# Changing a minibinder against a YaeB-family methyltransferase

The target is a putative YaeB-family methyltransferase from Pseudoramibacter alactolyticus.

Target sequence: MTTITCQPIGIIRTAFTSRENTPRGVAAQNACGVIQMDPQYREAMADMHPGERYLVLFYFDRAKGFAQTVPIHGDGPMTGLFSTRAPNRPNPIGLTAITVESITDTQIAFRGADMMDGTPVLDIKPL

Starting binder: MTSKEKFIALLKELLKDEDFDLSEIHKMKAYDEDGNELDEPSFMFLVGDKIYEFKAGKLIVVER

A model of the two together, with the target as the first chain:
Amino acid sequence: MTTITCQPIGIIRTAFTSRENTPRGVAAQNACGVIQMDPQYREAMADMHPGERYLVLFYFDRAKGFAQTVPIHGDGPMTGLFSTRAPNRPNPIGLTAITVESITDTQIAFRGADMMDGTPVLDIKPL
Amino acid sequence: MTSKEKFIALLKELLKDEDFDLSEIHKMKAYDEDGNELDEPSFMFLVGDKIYEFKAGKLIVVER
Repeated sequence: MTTITCQPIGIIRTAFTSRENTPRGVAAQNACGVIQMDPQYREAMADMHPGERYLVLFYFDRAKGFAQTVPIHGDGPMTGLFSTRAPNRPNPIGLTAITVESITDTQIAFRGADMMDGTPVLDIKPL
Repeated sequence: MTSKEKFIALLKELLKDEDFDLSEIHKMKAYDEDGNELDEPSFMFLVGDKIYEFKAGKLIVVER
């Protein structure tokens, strides 16, 4: 079995310092955050503009362990893990669509923040 | 005073003698709890481990 290693390209900055205080789903659609990009990727972000939408892949670096089934919304029916977005999974990768609001140097301010402060960003793709 | 001017005044008071670059302030659309866009924008500014967010006349400061 081959180990795969990813290097973060940036870090999420939000007002959400705990999982309990981090908005999810529809509640997150207008929540604000900033991606602080590693300066080495300055040229890679050159064609990003306000108003555009992107998919952000990030790592739930505080997730530990997983179960193969989870209760939907905490109290719903038990559902297979891969039919959910639960952060506790074999590879705790998150995926969120964001709207870019402002870009200054290596900072991308965005709407759609459902991530805790300090969350590592793995990749960004156009939506 | 505009929301931006209010935010800058608060930052100057909180940061006092610290050098900060006004061009690093992010202007963002603001929304109410029902998802309606507000007339006044919100602002975010990051320095060190701190996040300053100004929305609806209120300042939120978060430190990592």

Every structure and outcome here is a model's prediction, with nothing measured in the lab.

## Met28Ser/Ile51Pro

What happens when the binder's Met28, which lies against the target's Cys32, Glu101, Ala109 and Phe110, becomes serine, and Ile51, against the target's Arg13 and Thr14, becomes proline?

By the model, the variant is far less likely to bind, and it has no reliable placement. Serine offers little nonpolar surface and proline can disrupt a strand, so either could be responsible.

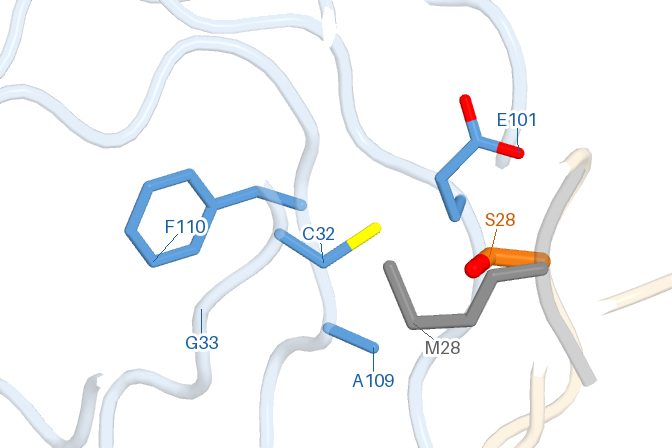
Met28Ser beside the target's Cys32, Glu101, Ala109 and Phe110, with the old side chain gray, the new one orange and target residues blue. Each close-up shows one of several predicted models, with close polar atoms joined by dashes; the discussion ignores those that don't recur across predictions.

## Ile51Val

Does position 51, in the binder's third strand, need all of its isoleucine, which touches the target's Arg13 and Thr14?

The predicted chance of binding hardly moves, so the starting design remains the current lead. Valine keeps Arg13 but loses Thr14. Binder His26 loses its hydrogen bond to target Thr104, while new contacts with target Ala15 and Asp117 may compensate.

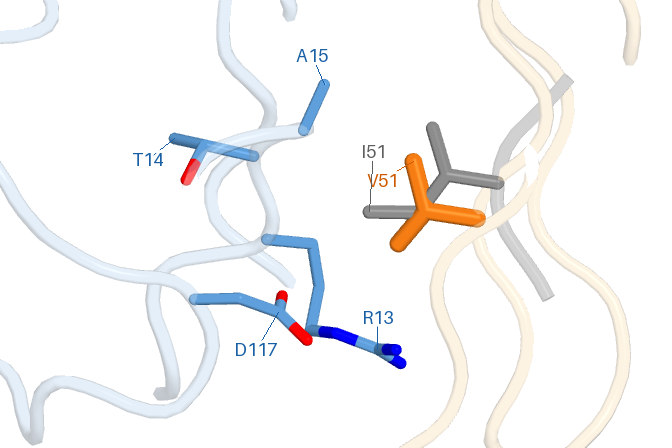
Ile51Val with the target's Arg13, Thr14, Ala15 and Asp117.

## Met28Glu

Can glutamate replace Met28, which reaches from the binder's first strand to the target's Cys32, Glu101, Ala109 and Phe110?

Binding becomes far less likely in the model, which finds no convincing complex. The change would put a negative charge on a largely nonpolar patch beside the acidic Glu101, probably a costly combination.

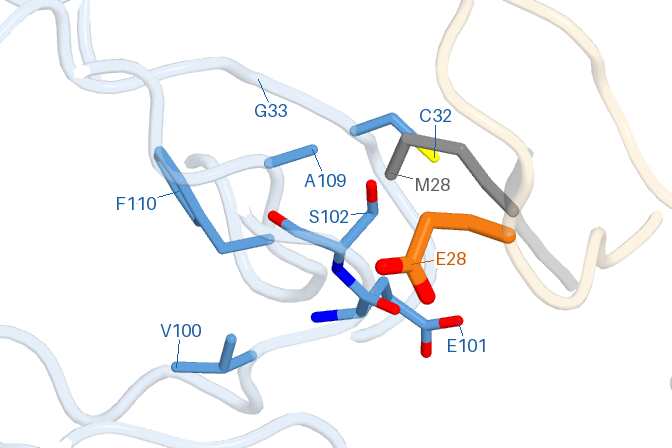
Met28Glu overlaid on the earlier pose, near the target's Cys32, Glu101, Ala109 and Phe110.

## Lys27Arg/Leu46Lys

The binder's Lys27 only grazes the target's Glu101 and Ser102, while Leu46 rests on its Arg13 and Val34. How do arginine and lysine fare in their places?

The model rates this pair much less likely to bind and cannot place it with confidence. Lysine would bring a positive charge close to Arg13, a plausible cause, though the round does not separate the changes.

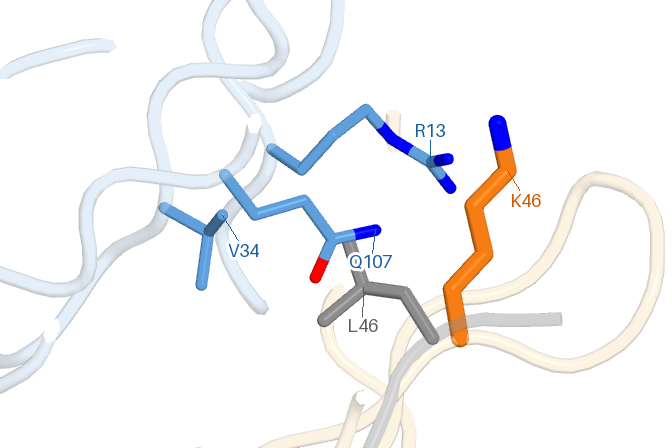
Leu46Lys overlaid on the earlier pose, near the target's Arg13, Val34 and Gln107.

## His26Gln/Leu46Ile

What if glutamine replaces the binder's His26, which hydrogen-bonds to the target's Ser102, Thr104 and Gln107, and isoleucine replaces Leu46 against the target's Arg13 and Val34?

Predicted binding is far less likely, with no dependable pose. Glutamine may miss the ring's hydrogen-bond geometry, or isoleucine's branch near the backbone may fit poorly.

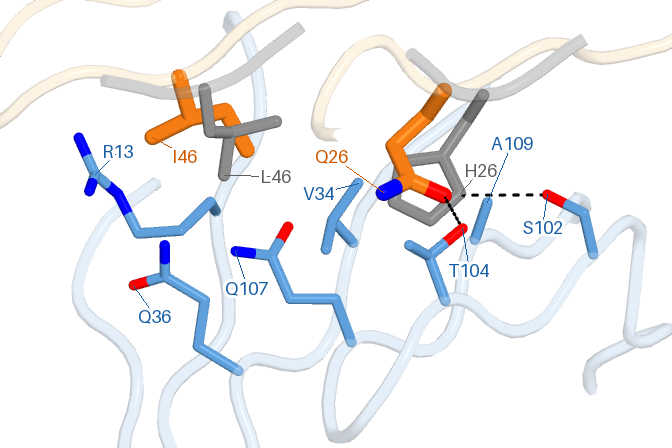
His26Gln/Leu46Ile with the target's Arg13, Val34, Ser102, Thr104 and Gln107.

## Ile51Pro

What does proline do on its own in place of the binder's Ile51, next to the target's Arg13 and Thr14?

It leaves the design far less likely to bind, by the model, and without a trustworthy pose. Proline lacks a backbone NH and probably distorts the strand. This change could account for the first round's result, leaving the effect of Met28Ser unknown.

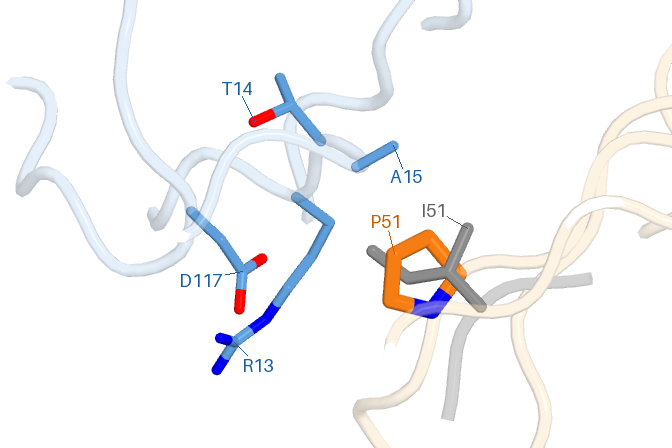
Ile51Pro with the target's Arg13, Thr14, Ala15 and Asp117.

## Ser23Asn

Does asparagine make a difference at Ser23, a binder loop residue that just brushes the target's Thr104?

The model finds binding about as likely as before, and the change is not kept. Asparagine is just as marginal a contact, which suggests that this position contributes little.

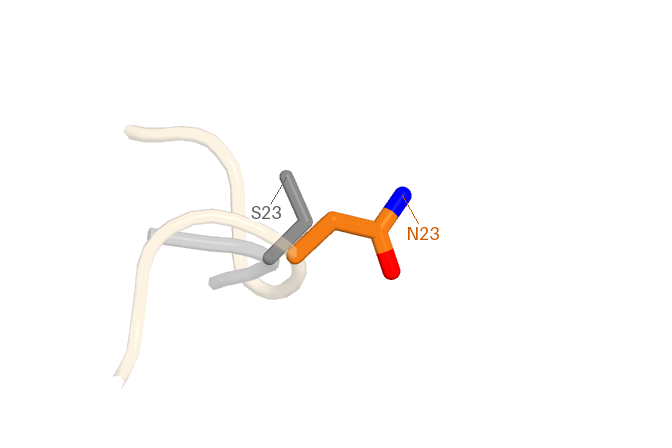
Ser23Asn, with no target residue close enough to be drawn.

## Ile51Leu

How does leucine compare with its isomer at the binder's Ile51, against the target's Arg13 and Thr14?

The variant is far more likely to bind, by the model, and becomes the current lead. Leucine touches the same residues, but backbone hydrogen bonds appear from binder Leu46 to target Gln107 and from binder Val62 to target Arg13. Moving the branch farther from the backbone may let the neighbouring strands settle against the target, even though binder Lys29 now lies near the like-charged target Arg111.

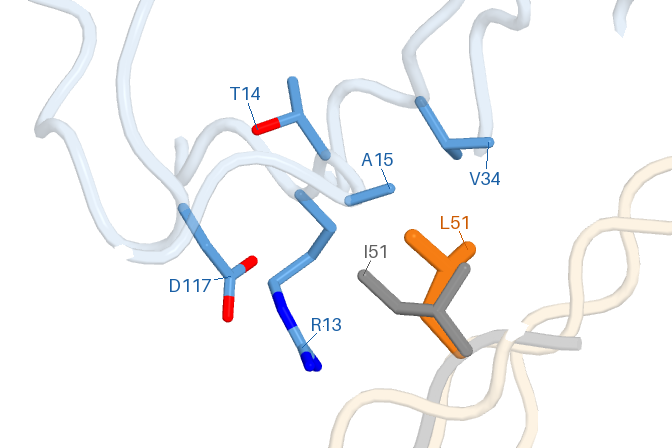
Ile51Leu with the target's Arg13, Thr14, Ala15, Val34 and Asp117.

## Gly35Leu

What comes of putting leucine at Gly35, a binder loop residue that scarcely meets the target's Asn30?

The modelled likelihood of binding falls sharply, and no firm pose emerges. So slight a contact does not explain this, but the loop may need a backbone shape that glycine adopts easily.

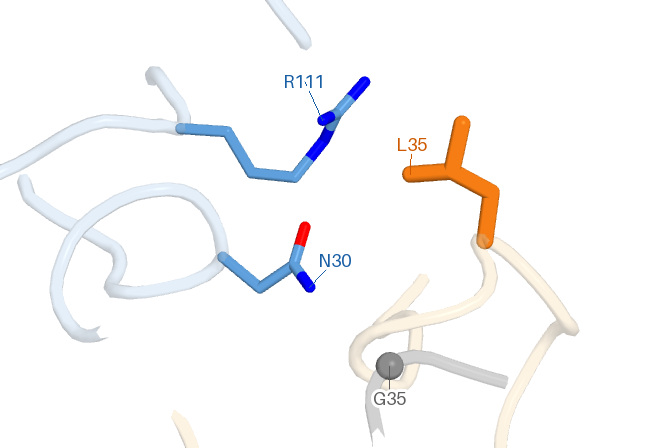
Gly35Leu overlaid on the earlier pose, near the target's Asn30 and Arg111.

## Lys27Gln/Met44Gln

Can glutamine stand in for both the binder's Lys27, at the fringe of the target's Glu101 and Ser102, and Met44, which covers the target's Cys32, Gly33 and Val34?

This version is less likely to bind, by the model. Gln27 has no steady contact, Gln44 keeps only Val34, and binder Lys29 loses its hold on target Glu101. A polar amide probably covers that nonpolar stretch poorly, although either change could contribute.

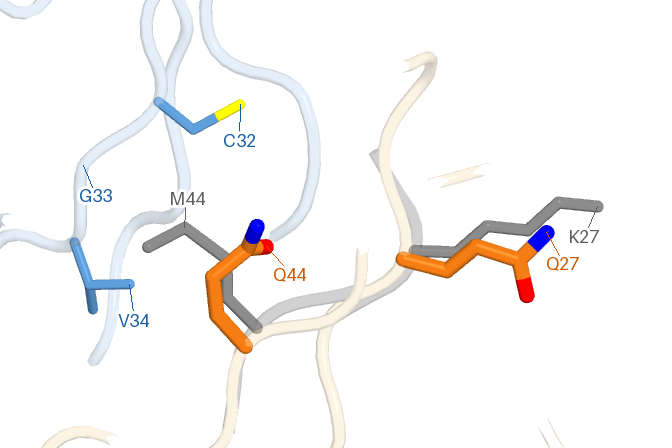
Lys27Gln/Met44Gln with the target's Cys32, Gly33 and Val34.

## Gly35Thr

What about threonine, small and polar, at the binder's Gly35 on the edge of the target's Asn30?

The model makes it much less likely to bind and gives no credible placement. Since two unlike side chains fare the same, the loop probably depends on glycine's flexibility or small size.

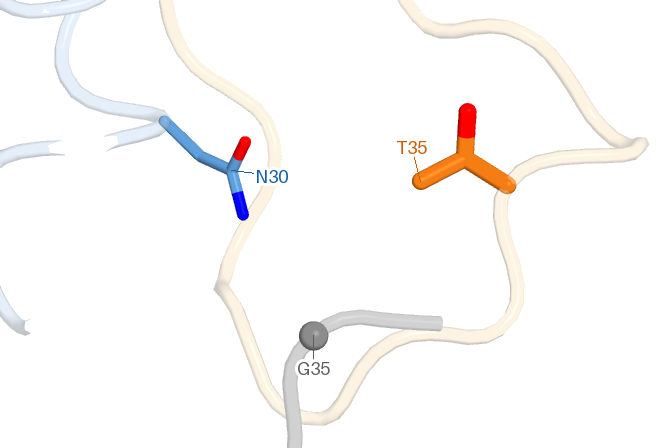
Gly35Thr overlaid on the earlier pose, near the target's Asn30.

## Lys29Asp

The binder's Lys29 lies against the target's Glu101, bonds to it through the backbone, and sits near the target's positive Arg111. What does reversing its charge do?

Binding is predicted to be less likely. Aspartate keeps the backbone bond but loses the packing and puts a negative charge near Glu101. That repulsion may outweigh any relief at Arg111.

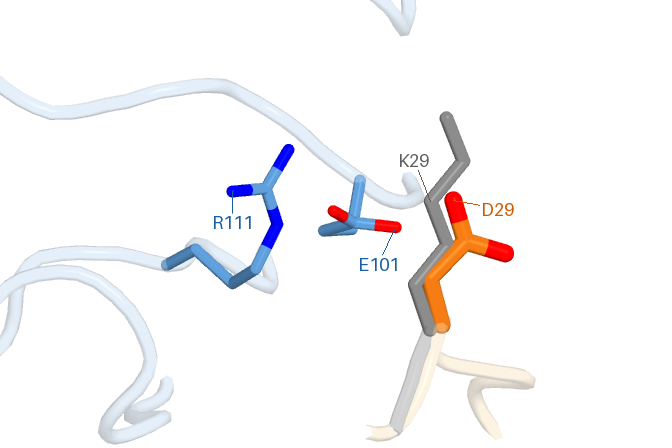
Lys29Asp with the target's Glu101 and Arg111.

## Glu63Lys

Does a charge reversal matter at Glu63, in the binder's fourth strand, which skims the target's Arg13?

In the model, the variant is no more or less likely to bind, and the current lead stays. Lysine also hardly reaches Arg13, so its charge is probably too peripheral to count.

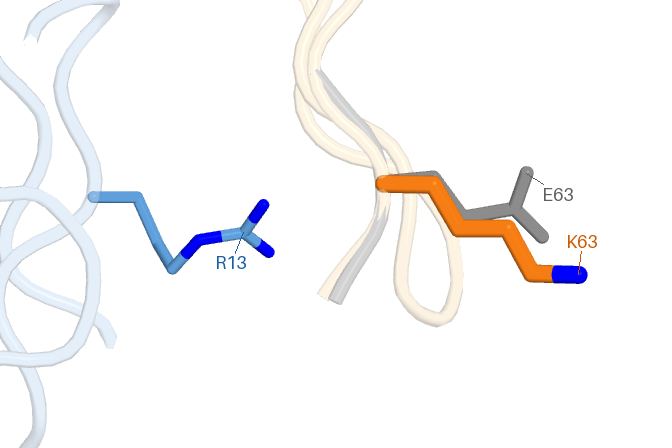
Glu63Lys with the target's Arg13.

## Met28Phe/Leu46Asp

What follows when phenylalanine replaces the binder's Met28, on the target's patch around Ala109 and Phe110, and aspartate replaces Leu46, against the target's Arg13, Val34 and Gln107?

The pair is far less likely to bind, by the model, with no settled pose. A rigid ring may not fit where methionine bends, and aspartate would put a charge against Val34. Neither explanation is tested alone.

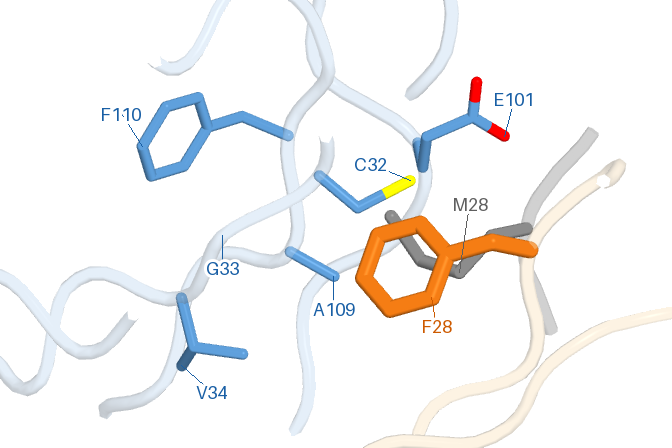
Met28Phe with the target's Cys32, Glu101, Ala109 and Phe110.

## Arg64Glu

The binder's C-terminal Arg64 leans on the target's Gly118 and on Arg13, which shares its charge. How does glutamate do there?

The model judges binding far less likely. Glu64 merely grazes target Thr17. Binder Asp49 forms a salt bridge with Arg13, but binder Leu46 loses its contact with target Val34 and its backbone bond to target Gln107. Lost packing may matter more than the removed repulsion.

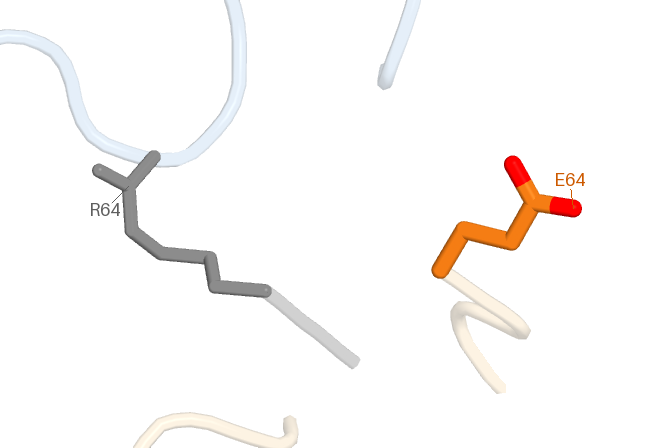
Arg64Glu, with the old binder overlaid on the new pose and no target residue close enough to be drawn.

## Glu24Leu/His26Tyr

What if leucine replaces the binder's Glu24, barely in reach of the target's Thr104, and tyrosine replaces His26, with its hydrogen bonds to the target's Ser102, Thr104 and Gln107?

The predicted chance of binding drops steeply, and the model cannot place the binder reliably. Tyrosine's larger ring probably cannot reproduce those bonds, though Leu24 may share the blame.

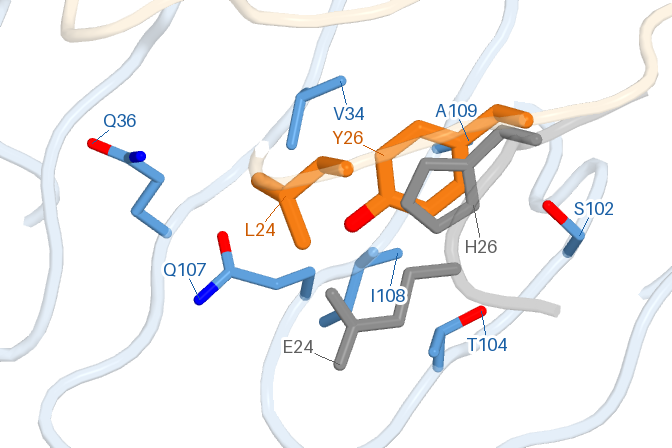
Glu24Leu/His26Tyr with the target's Ser102, Thr104, Gln107 and Ala109.

## Glu24Gln/Arg64Met

How does the binder respond to glutamine at Glu24, on the margin of the target's Thr104, together with methionine at Arg64, against the target's Arg13 and Gly118?

It is more likely to bind, by the model, and this design becomes the current lead. Gln24 hydrogen-bonds to Thr104, and Met64 nestles against target Ile11 and Arg13 with no positively charged side chain to repel the latter. Both look helpful, but the gain belongs to the pair.

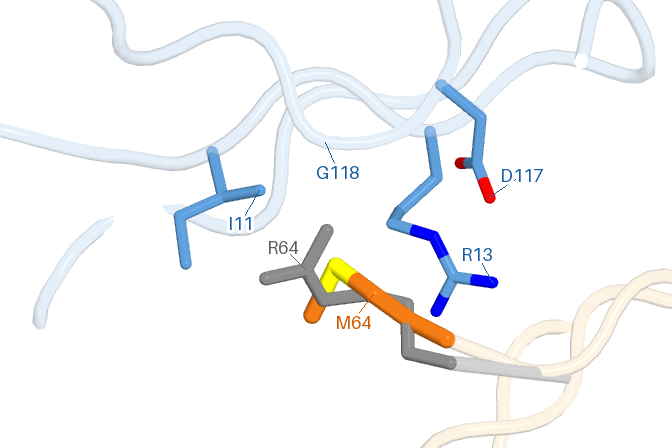
Arg64Met with the target's Ile11, Arg13, Asp117 and Gly118.

## Met64Glu

With Gln24 in place, what does glutamate do at the binder's Met64, which touches the target's Ile11 and Arg13?

Binding is far less likely according to the model, even though Glu64 forms a salt bridge with Arg13. The Ile11 contact disappears, as do the hydrogen bonds from binder Gln24 to target Thr104 and binder Leu46 to target Gln107. This site seems to reward a long side chain that packs over one that pairs charges.

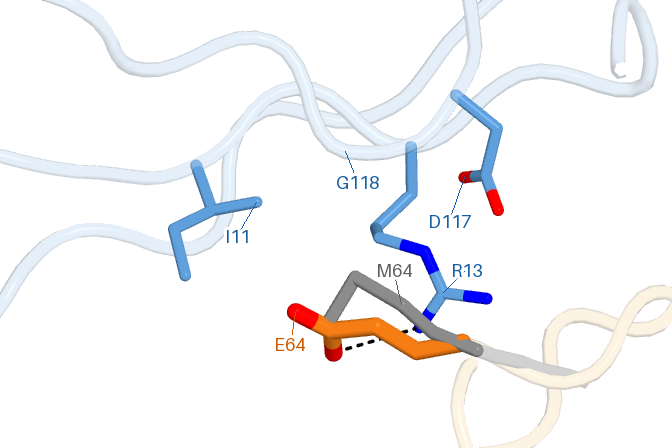
Met64Glu with the target's Ile11, Arg13, Asp117 and Gly118.

## Glu63Trp

What does a bulky tryptophan do at the binder's Glu63, just within reach of the target's Arg13?

The model finds this variant less likely to bind, so the change is dropped. Tryptophan makes only glancing contact with target Arg13 and Asp117, which leaves the decline unexplained.

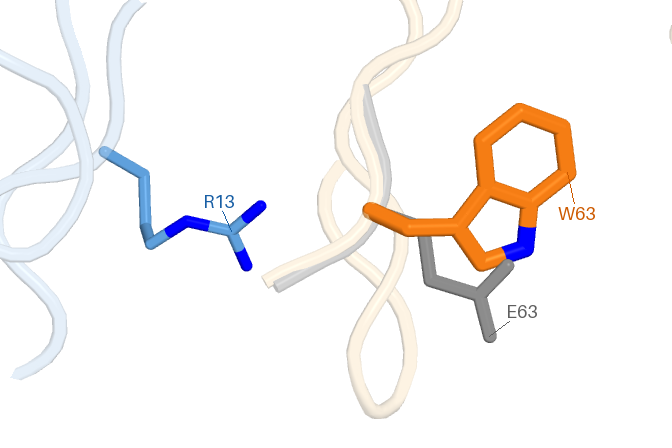
Glu63Trp with the target's Arg13.

## What the target wants from a binder

The best design carries Glu24Gln/Ile51Leu/Arg64Met. By the model, it has a confident interface and is far more likely to bind than the starting design.

Final binder: MTSKEKFIALLKELLKDEDFDLSQIHKMKAYDEDGNELDEPSFMFLVGDKLYEFKAGKLIVVEM

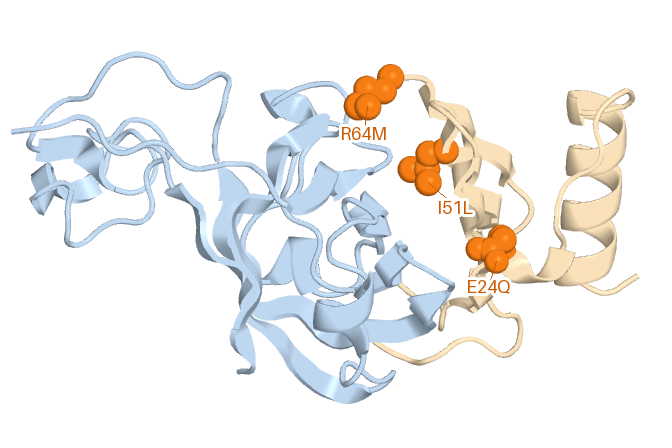
The final complex, with the target pale blue, the binder pale orange and the side chains that differ from the start as orange spheres.

The predictions favor nonpolar binder side chains along the target's strands: Met28 on the Cys32, Ala109 and Phe110 patch, Met44 over Cys32 to Val34, and Leu46 against Val34 and Arg13. At the target's polar Ser102, Thr104 and Gln107, they favor hydrogen bonding from the binder's His26, with Gln24 alongside. The evidence for positions 24, 26, 44 and 46 comes only from paired changes.

Around the target's Arg13, the predictions favor packing and backbone hydrogen bonds. Leucine at binder position 51 gives the clearest single gain, Met64 adds contact with target Ile11, and binder Asp49 and Val62 supply the backbone bonds. They also favor keeping the binder's Lys29 beside target Glu101, and Gly35 in its loop. The changes to avoid, by the model, are acidic side chains at binder positions 28, 29 and 64, proline at 51 and tryptophan at 63.